The target is an HNH endonuclease from Gammaproteobacteria.

Target sequence: MSDELRTVGADSSRVIEDDALLNFNIRFKPEDLVLYDSYKDVSDLYKSSRYMLFNLVQDSASDIDSMVSDVMDVCGDDVSETEKLQLISARVGQGVFRERVAKLWGGERCAVTLIDIKELLIASHIRPWRDCQGRSDRLDGANGLLLCAHIDKLFDSHLLSFELKNRSFRLRTSKKLDKKTLLALGIEEGIELDTNNLERGDYSRFEMYMMEHFNRFQTQESECT

Starting binder sequence: GYTIEQFMEALRLLHEVLEKLYEKIENGEASDEEKEMFQAAIKLLLRIMDKAMDELAEEGDFERLKKMVKEHLYFAQFAN

All structures here were modelled, so every effect on binding is a prediction rather than a measurement.

## Round 1

The first round mutated binder methionine 8 to phenylalanine and phenylalanine 78 to tyrosine. Met8, in helix 1, had rested on target Leu21, while Phe78, in helix 3, had no lasting contact. Predicted affinity was essentially unchanged, so the starting design remained the running best. Phe8 met target Leu22 and Tyr78 reached target Phe28, apparently without improving the overall fit.

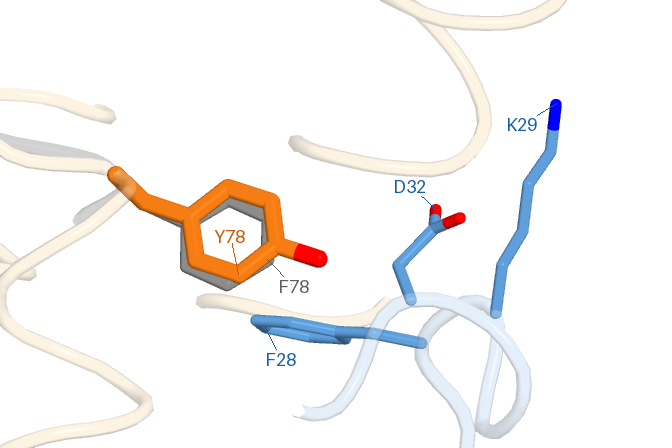
Phenylalanine 78 to tyrosine near target Phe28, with the old side chain gray, the new one orange and target residues blue. In every panel, a dashed line is a polar contact in that particular model; some don't hold up in repeat predictions, and the text doesn't count them.

## Round 2

In binder helix 2, glutamate 36 went to alanine and alanine 40 to methionine. Glu36 had formed a salt bridge with target Arg100, and Ala40 had only grazed target Val92 and Val96. The pair was predicted to stabilize the complex and became the running best.

Ala36 sat against target Val96, while Met40 reached target Met67, Val92, Gly95, Val96 and Glu99. Binder Lys43 also gained a salt bridge to Glu99. A long, flexible, nonpolar side chain probably filled space that alanine had left empty, though neither mutation was tested alone.

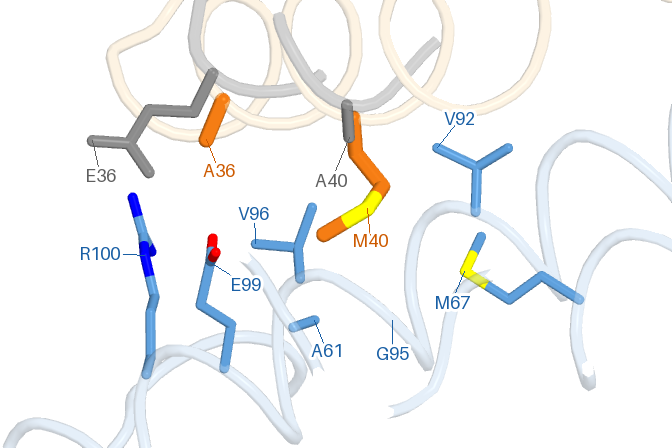
Glutamate 36 to alanine and alanine 40 to methionine, near target Met67, Val92, Val96 and Arg100.

## Round 3

Binder lysine 51 became glutamate and leucine 73 became lysine. Lys51, in helix 2, had paired with target Asp65 and leaned on Val68; Leu73, in helix 3, had touched target Tyr36 and Ser49. Predicted affinity held level, and neither mutation was kept. Glu51 put a like charge near Asp65, and Lys73 only skimmed the target. The contacts do not explain why this cost so little.

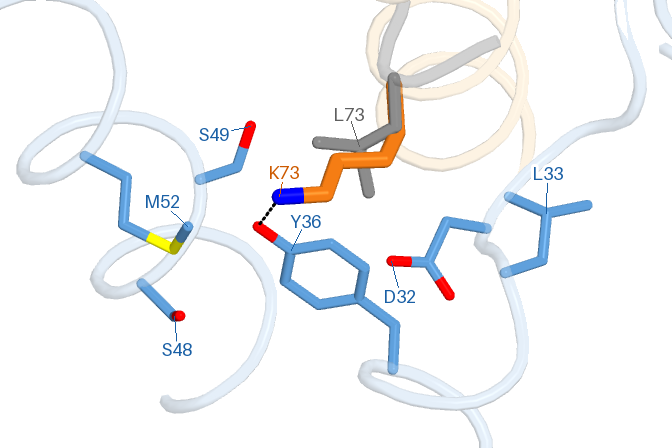
Leucine 73 to lysine near target Asp32, Tyr36 and Met52.

## Round 4

Next came phenylalanine 62 to tyrosine and arginine 64 to leucine, at binder helix 3 positions with no consistent target contact. The complex was predicted to be about as stable as before, so the running best stood. Tyr62 just brushed target Val42 and Leu64 found no partner, which likely left little to gain or lose.

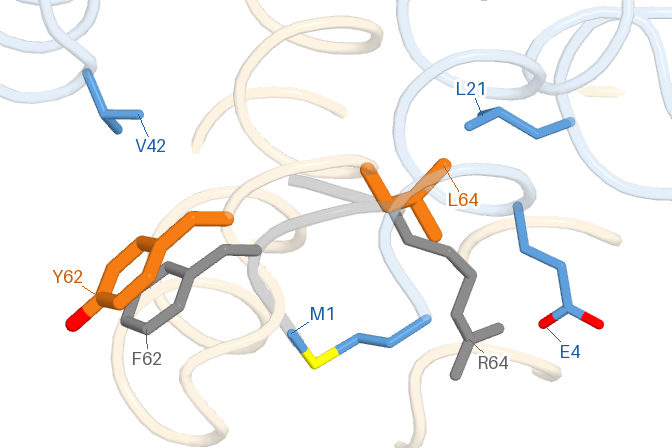
Phenylalanine 62 to tyrosine and arginine 64 to leucine, with target Leu21 and Val42.

## Round 5

Binder helix 3 took glutamate 63 to glutamine, lysine 70 to glutamine and phenylalanine 75 to leucine. Glu63 had no regular partner, Lys70 had grazed target Asp37, and Phe75 had lain against target Phe24. No clear change in affinity was predicted, and the set was dropped. Gln63 stayed free, Gln70 brushed target Leu45, and Leu75 met target Phe28, apparently trading one hydrophobic contact for another.

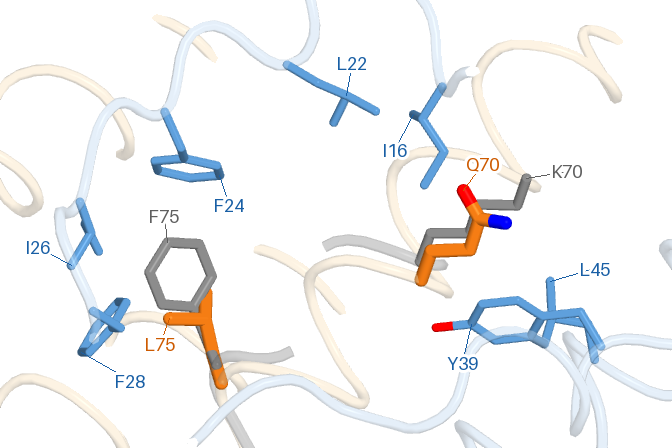
Lysine 70 to glutamine and phenylalanine 75 to leucine, near target Phe24, Phe28 and Leu45.

## Round 6

This round changed binder histidine 15 to leucine and leucine 44 to valine. His15, in helix 1, had touched target Phe24; Leu44, in helix 2, had nestled against target Met67 and Val68. Predicted affinity matched the running best, which was retained. Leu15 contacted target Leu22 as well as Phe24. Val44 kept both of leucine's partners, suggesting that a smaller hydrophobic side chain could serve there.

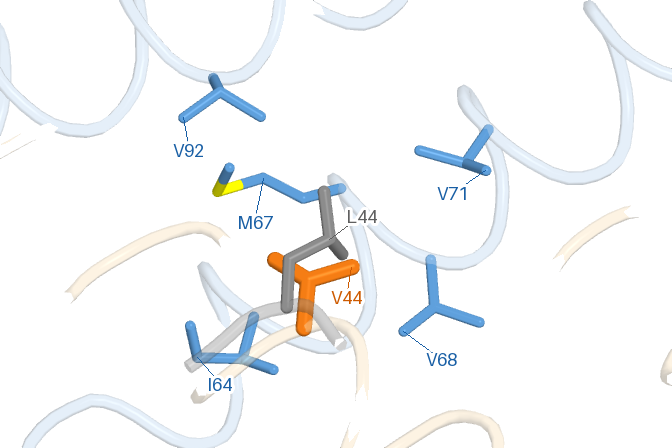
Leucine 44 to valine beside target Met67 and Val68.

## Round 7

The binder mutations were glutamine 6 to arginine, glutamate 34 to aspartate and valine 69 to tyrosine, one in each helix. Gln6 had grazed target Met72, Glu34 had formed a salt bridge with target Arg135, and Val69 had touched target Leu45 and Tyr46. Predicted affinity was higher, and all three entered the running best.

Arg6 hydrogen-bonded to the backbone of target Met72 and lay along Met72, Cys75 and Gly76. Asp34 preserved the salt bridge, and Tyr69 covered target Leu45 and Ser49. The binder also shifted, gaining a hydrogen bond from its Tyr2 to target Asp73 while losing contacts at its Val17 and Ala41. The longer side chains may have improved the fit, but no single mutation could be credited.

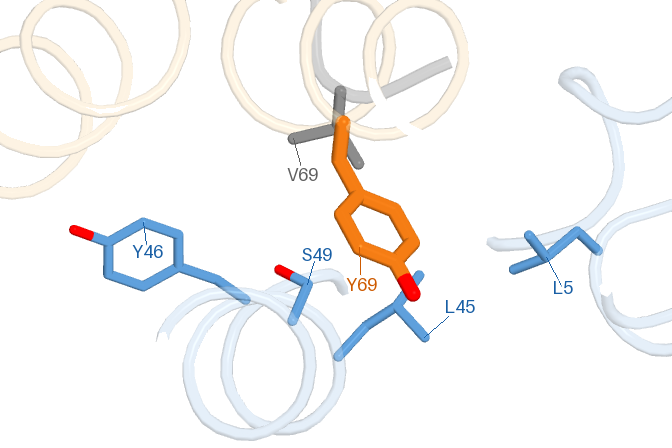
Valine 69 to tyrosine near target Leu45, Tyr46 and Ser49.

## Round 8

Binder aspartate 54 went to tyrosine, tyrosine 74 to phenylalanine and phenylalanine 78 to isoleucine. Asp54, in helix 2, had hydrogen-bonded to target Tyr46 and paired with Arg50; the other two had no stable contacts. With predicted stability about equal, the running best was unchanged. In a shifted pose, Tyr54 met target Leu53, Phe74 met target Phe24 and Ile26, and Ile78 stayed free. The new packing may have offset the lost polar bonds.

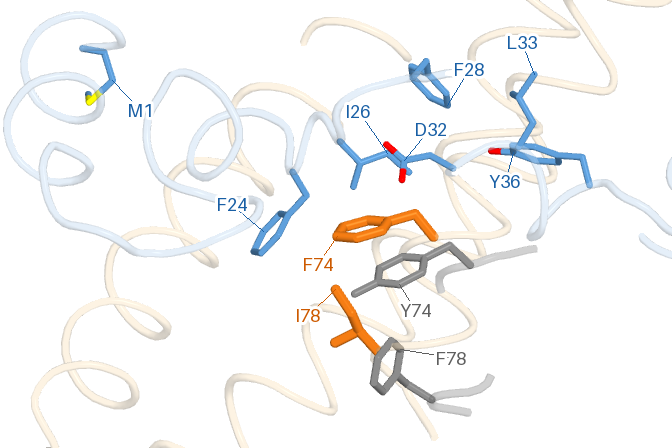
Tyrosine 74 to phenylalanine and phenylalanine 78 to isoleucine, near target Phe24, Ile26 and Phe28.

## Round 9

Histidine 72 to leucine was combined with tyrosine 74 to phenylalanine in binder helix 3. His72 had rested on target Leu53, while Tyr74 had no settled partner. The pair was predicted neither to stabilize nor to destabilize the complex, and was discarded. The binder moved, with Leu72 still on Leu53 and Phe74 now against target Arg14. That change of partner suggested position 74 had no well-defined pocket.

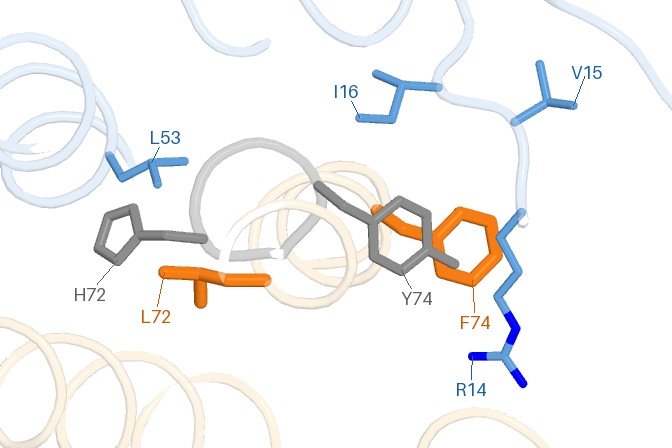
Histidine 72 to leucine and tyrosine 74 to phenylalanine near target Leu53 and Arg14, with the old binder overlaid on the new pose.

## Round 10

Binder arginine 6 and glutamate 71 were each mutated to methionine. Arg6 had engaged target Met72, Cys75 and Gly76, while Glu71, in helix 3, had skimmed target Ile16. Predicted affinity barely moved, so the running best stayed. Met6 only grazed Met72, but Met71 reached target Phe24, and a shift restored binder Val17 and Ala41 to target Ile88 and Val92, respectively. Gains and losses seemingly balanced.

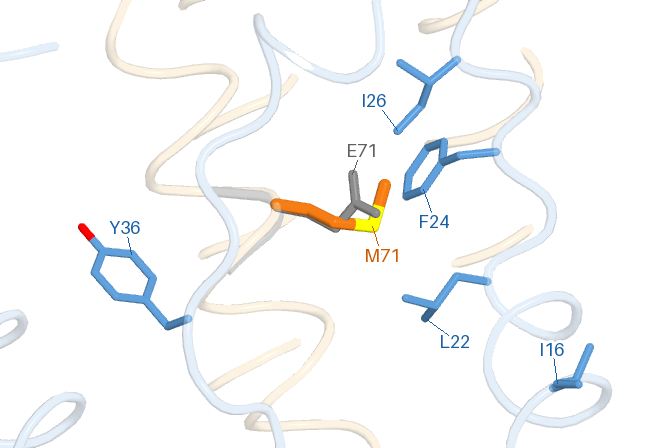
Glutamate 71 to methionine near target Ile16 and Phe24.

## Round 11

In binder helix 2, leucine 44 became glutamine and leucine 46 became methionine. Leu44 had sat among target Ile64, Met67 and Val68, whereas Leu46 had only brushed target Val57. These mutations were predicted to destabilize the complex and were not kept.

Gln44 touched target Val68 and Val92 but lost Ile64 and Met67, and Met46 made no lasting contact. Position 44 was the likelier cause, though it was not isolated. Valine had been tolerated there, whereas glutamine brought an amide that is costly to bury without hydrogen-bond partners.

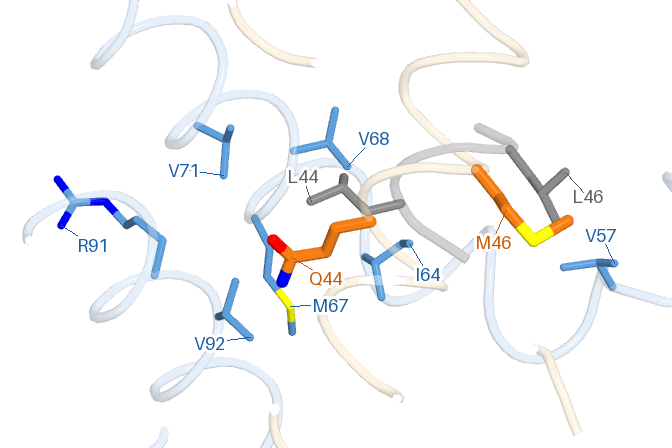
Leucine 44 to glutamine and leucine 46 to methionine, near target Val57, Ile64, Met67 and Val68.

## Round 12

Binder leucine 14 was changed to tyrosine and alanine 36 to isoleucine. Leu14, in helix 1, had grazed target Ile88, and Ala36 had sat against target Val96. Predicted affinity was far lower, leaving the running best in place.

The variant had no reliable pose from which to read contacts. Tyrosine may have crowded the binder's core or the interface. Alternatively, branched isoleucine may not have fitted where small alanine and flexible glutamate had.

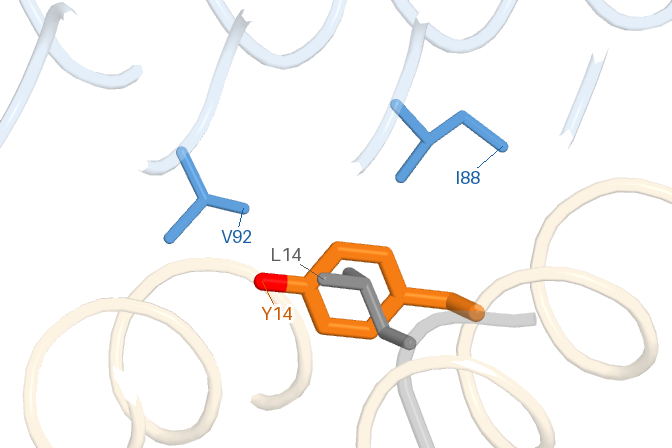
Leucine 14 to tyrosine near target Ile88 and Val92.

## Round 13

This round mutated binder valine 17 to threonine, glutamate 33 to arginine and arginine 64 to proline. Val17, in helix 1, had skimmed target Leu85, Ile88 and Ser89. Glu33, in helix 2, had formed a salt bridge with target Arg100 and touched Arg135, Ser136 and Leu139. Arg64 had no regular partner. The set was predicted to destabilize the complex severely and was rejected.

The binder could not be placed with confidence. Arg33 would plausibly be repelled by the two target arginines, and proline could disrupt helix 3 at a position that had accepted leucine. Thr17 also added polarity near hydrophobic residues, so the cause remained uncertain.

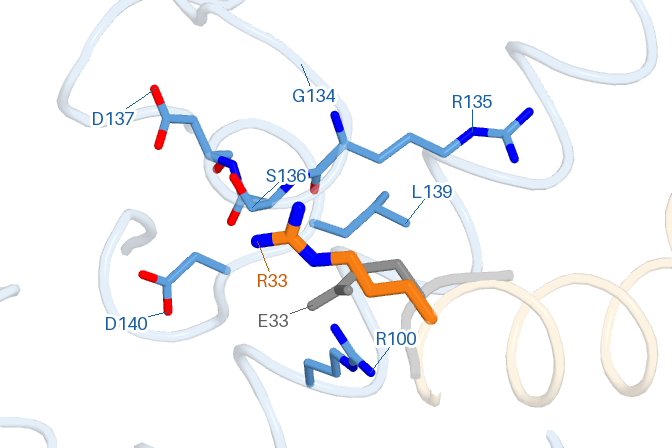
Glutamate 33 to arginine near target Arg100 and Arg135, with the variant superimposed on the earlier pose.

## Round 14

Binder aspartate 54 went to threonine, leucine 73 to isoleucine and tyrosine 74 to phenylalanine. Only Asp54 had firm partners, target Tyr46 and Arg50. Predicted affinity was similar, and nothing was carried forward. The pose shifted, with Ile73 free and Phe74 lightly touching target residues including Ile16 and Leu22. Thr54 kept the Tyr46 hydrogen bond without the salt bridge, again suggesting that this charge was dispensable.

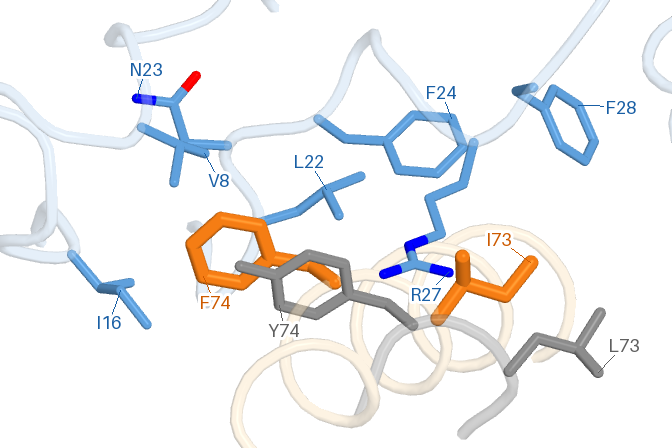
Leucine 73 to isoleucine and tyrosine 74 to phenylalanine, near target Ile16, Leu22 and Phe24.

## Round 15

The binder received glutamate 19 to leucine, alanine 57 to proline and glutamate 71 to valine. Glu19, in helix 1, and Ala57, in helix 2, had no steady partners; Glu71 had brushed target Ile16. Predicted stability stayed about the same, as did the choice of running best. Although the binder shifted, none of the new side chains engaged the target, which probably explained the flat result.

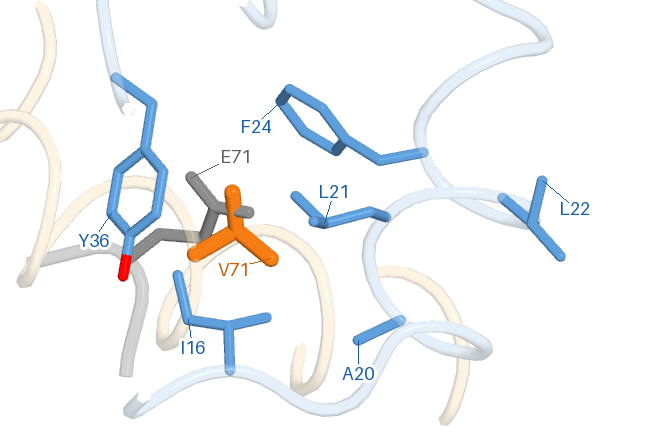
Glutamate 71 to valine near target Ile16 and Phe24.

## Round 16

Binder helix 1 took glutamate 9 to lysine, leucine 11 to phenylalanine and glutamate 23 to lysine. Only Glu9 had a consistent contact, with target Cys75. Predicted affinity was neither clearly higher nor lower, and the set was dropped. In a shifted pose, Lys9 kept Cys75 but approached the like charge of target Lys84, Phe11 met target Phe24, and Lys23 stayed free. Repulsion may have cancelled the added packing.

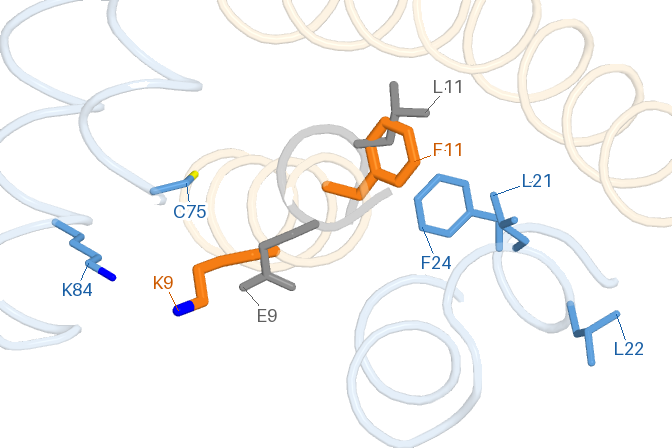
Glutamate 9 to lysine and leucine 11 to phenylalanine, near target Phe24, Cys75 and Lys84.

## What the target wants

The overall best came from round 7 and carried Arg6, Asp34, Ala36, Met40 and Tyr69. Its interface was confidently modelled, and its predicted affinity was far higher than the starting design's.

Final binder sequence: GYTIERFMEALRLLHEVLEKLYEKIENGEASDEDKAMFQMAIKLLLRIMDKAMDELAEEGDFERLKKMYKEHLYFAQFAN

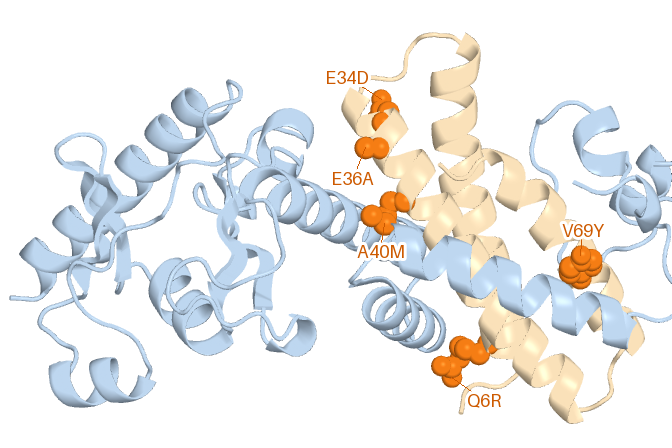
The final complex, with the target pale blue, the binder pale orange and the mutated side chains as orange spheres.

The predictions favor a hydrophobic face on binder helix 2. Met37, Met40, Leu44 and Ile48 covered the target surface around Met67, Val68, Val92 and Val96. Long, flexible methionine at 40 worked alongside small alanine at 36, and position 44 accepted leucine or valine. On the flanks, binder Leu13 met target Leu85 and Ile88, Phe7 met target Met72, and aromatic Tyr69 met target Leu45.

Around this core, the models favor complementary charges: acidic binder residues at 33 and 34 for target Arg100 and Arg135, and basic ones at 12, 43 and 47 for target Glu81, Glu99 and Asp65. The polar contacts at binder positions 6, 51 and 54 appeared replaceable, and new contacts around target Phe24 and Phe28 brought no clear gain.

The predictions argue against a polar residue at binder position 44, added bulk at 14, a branched side chain at 36, a positive charge at 33 and proline at 64, although each was tried only in combination with other mutations.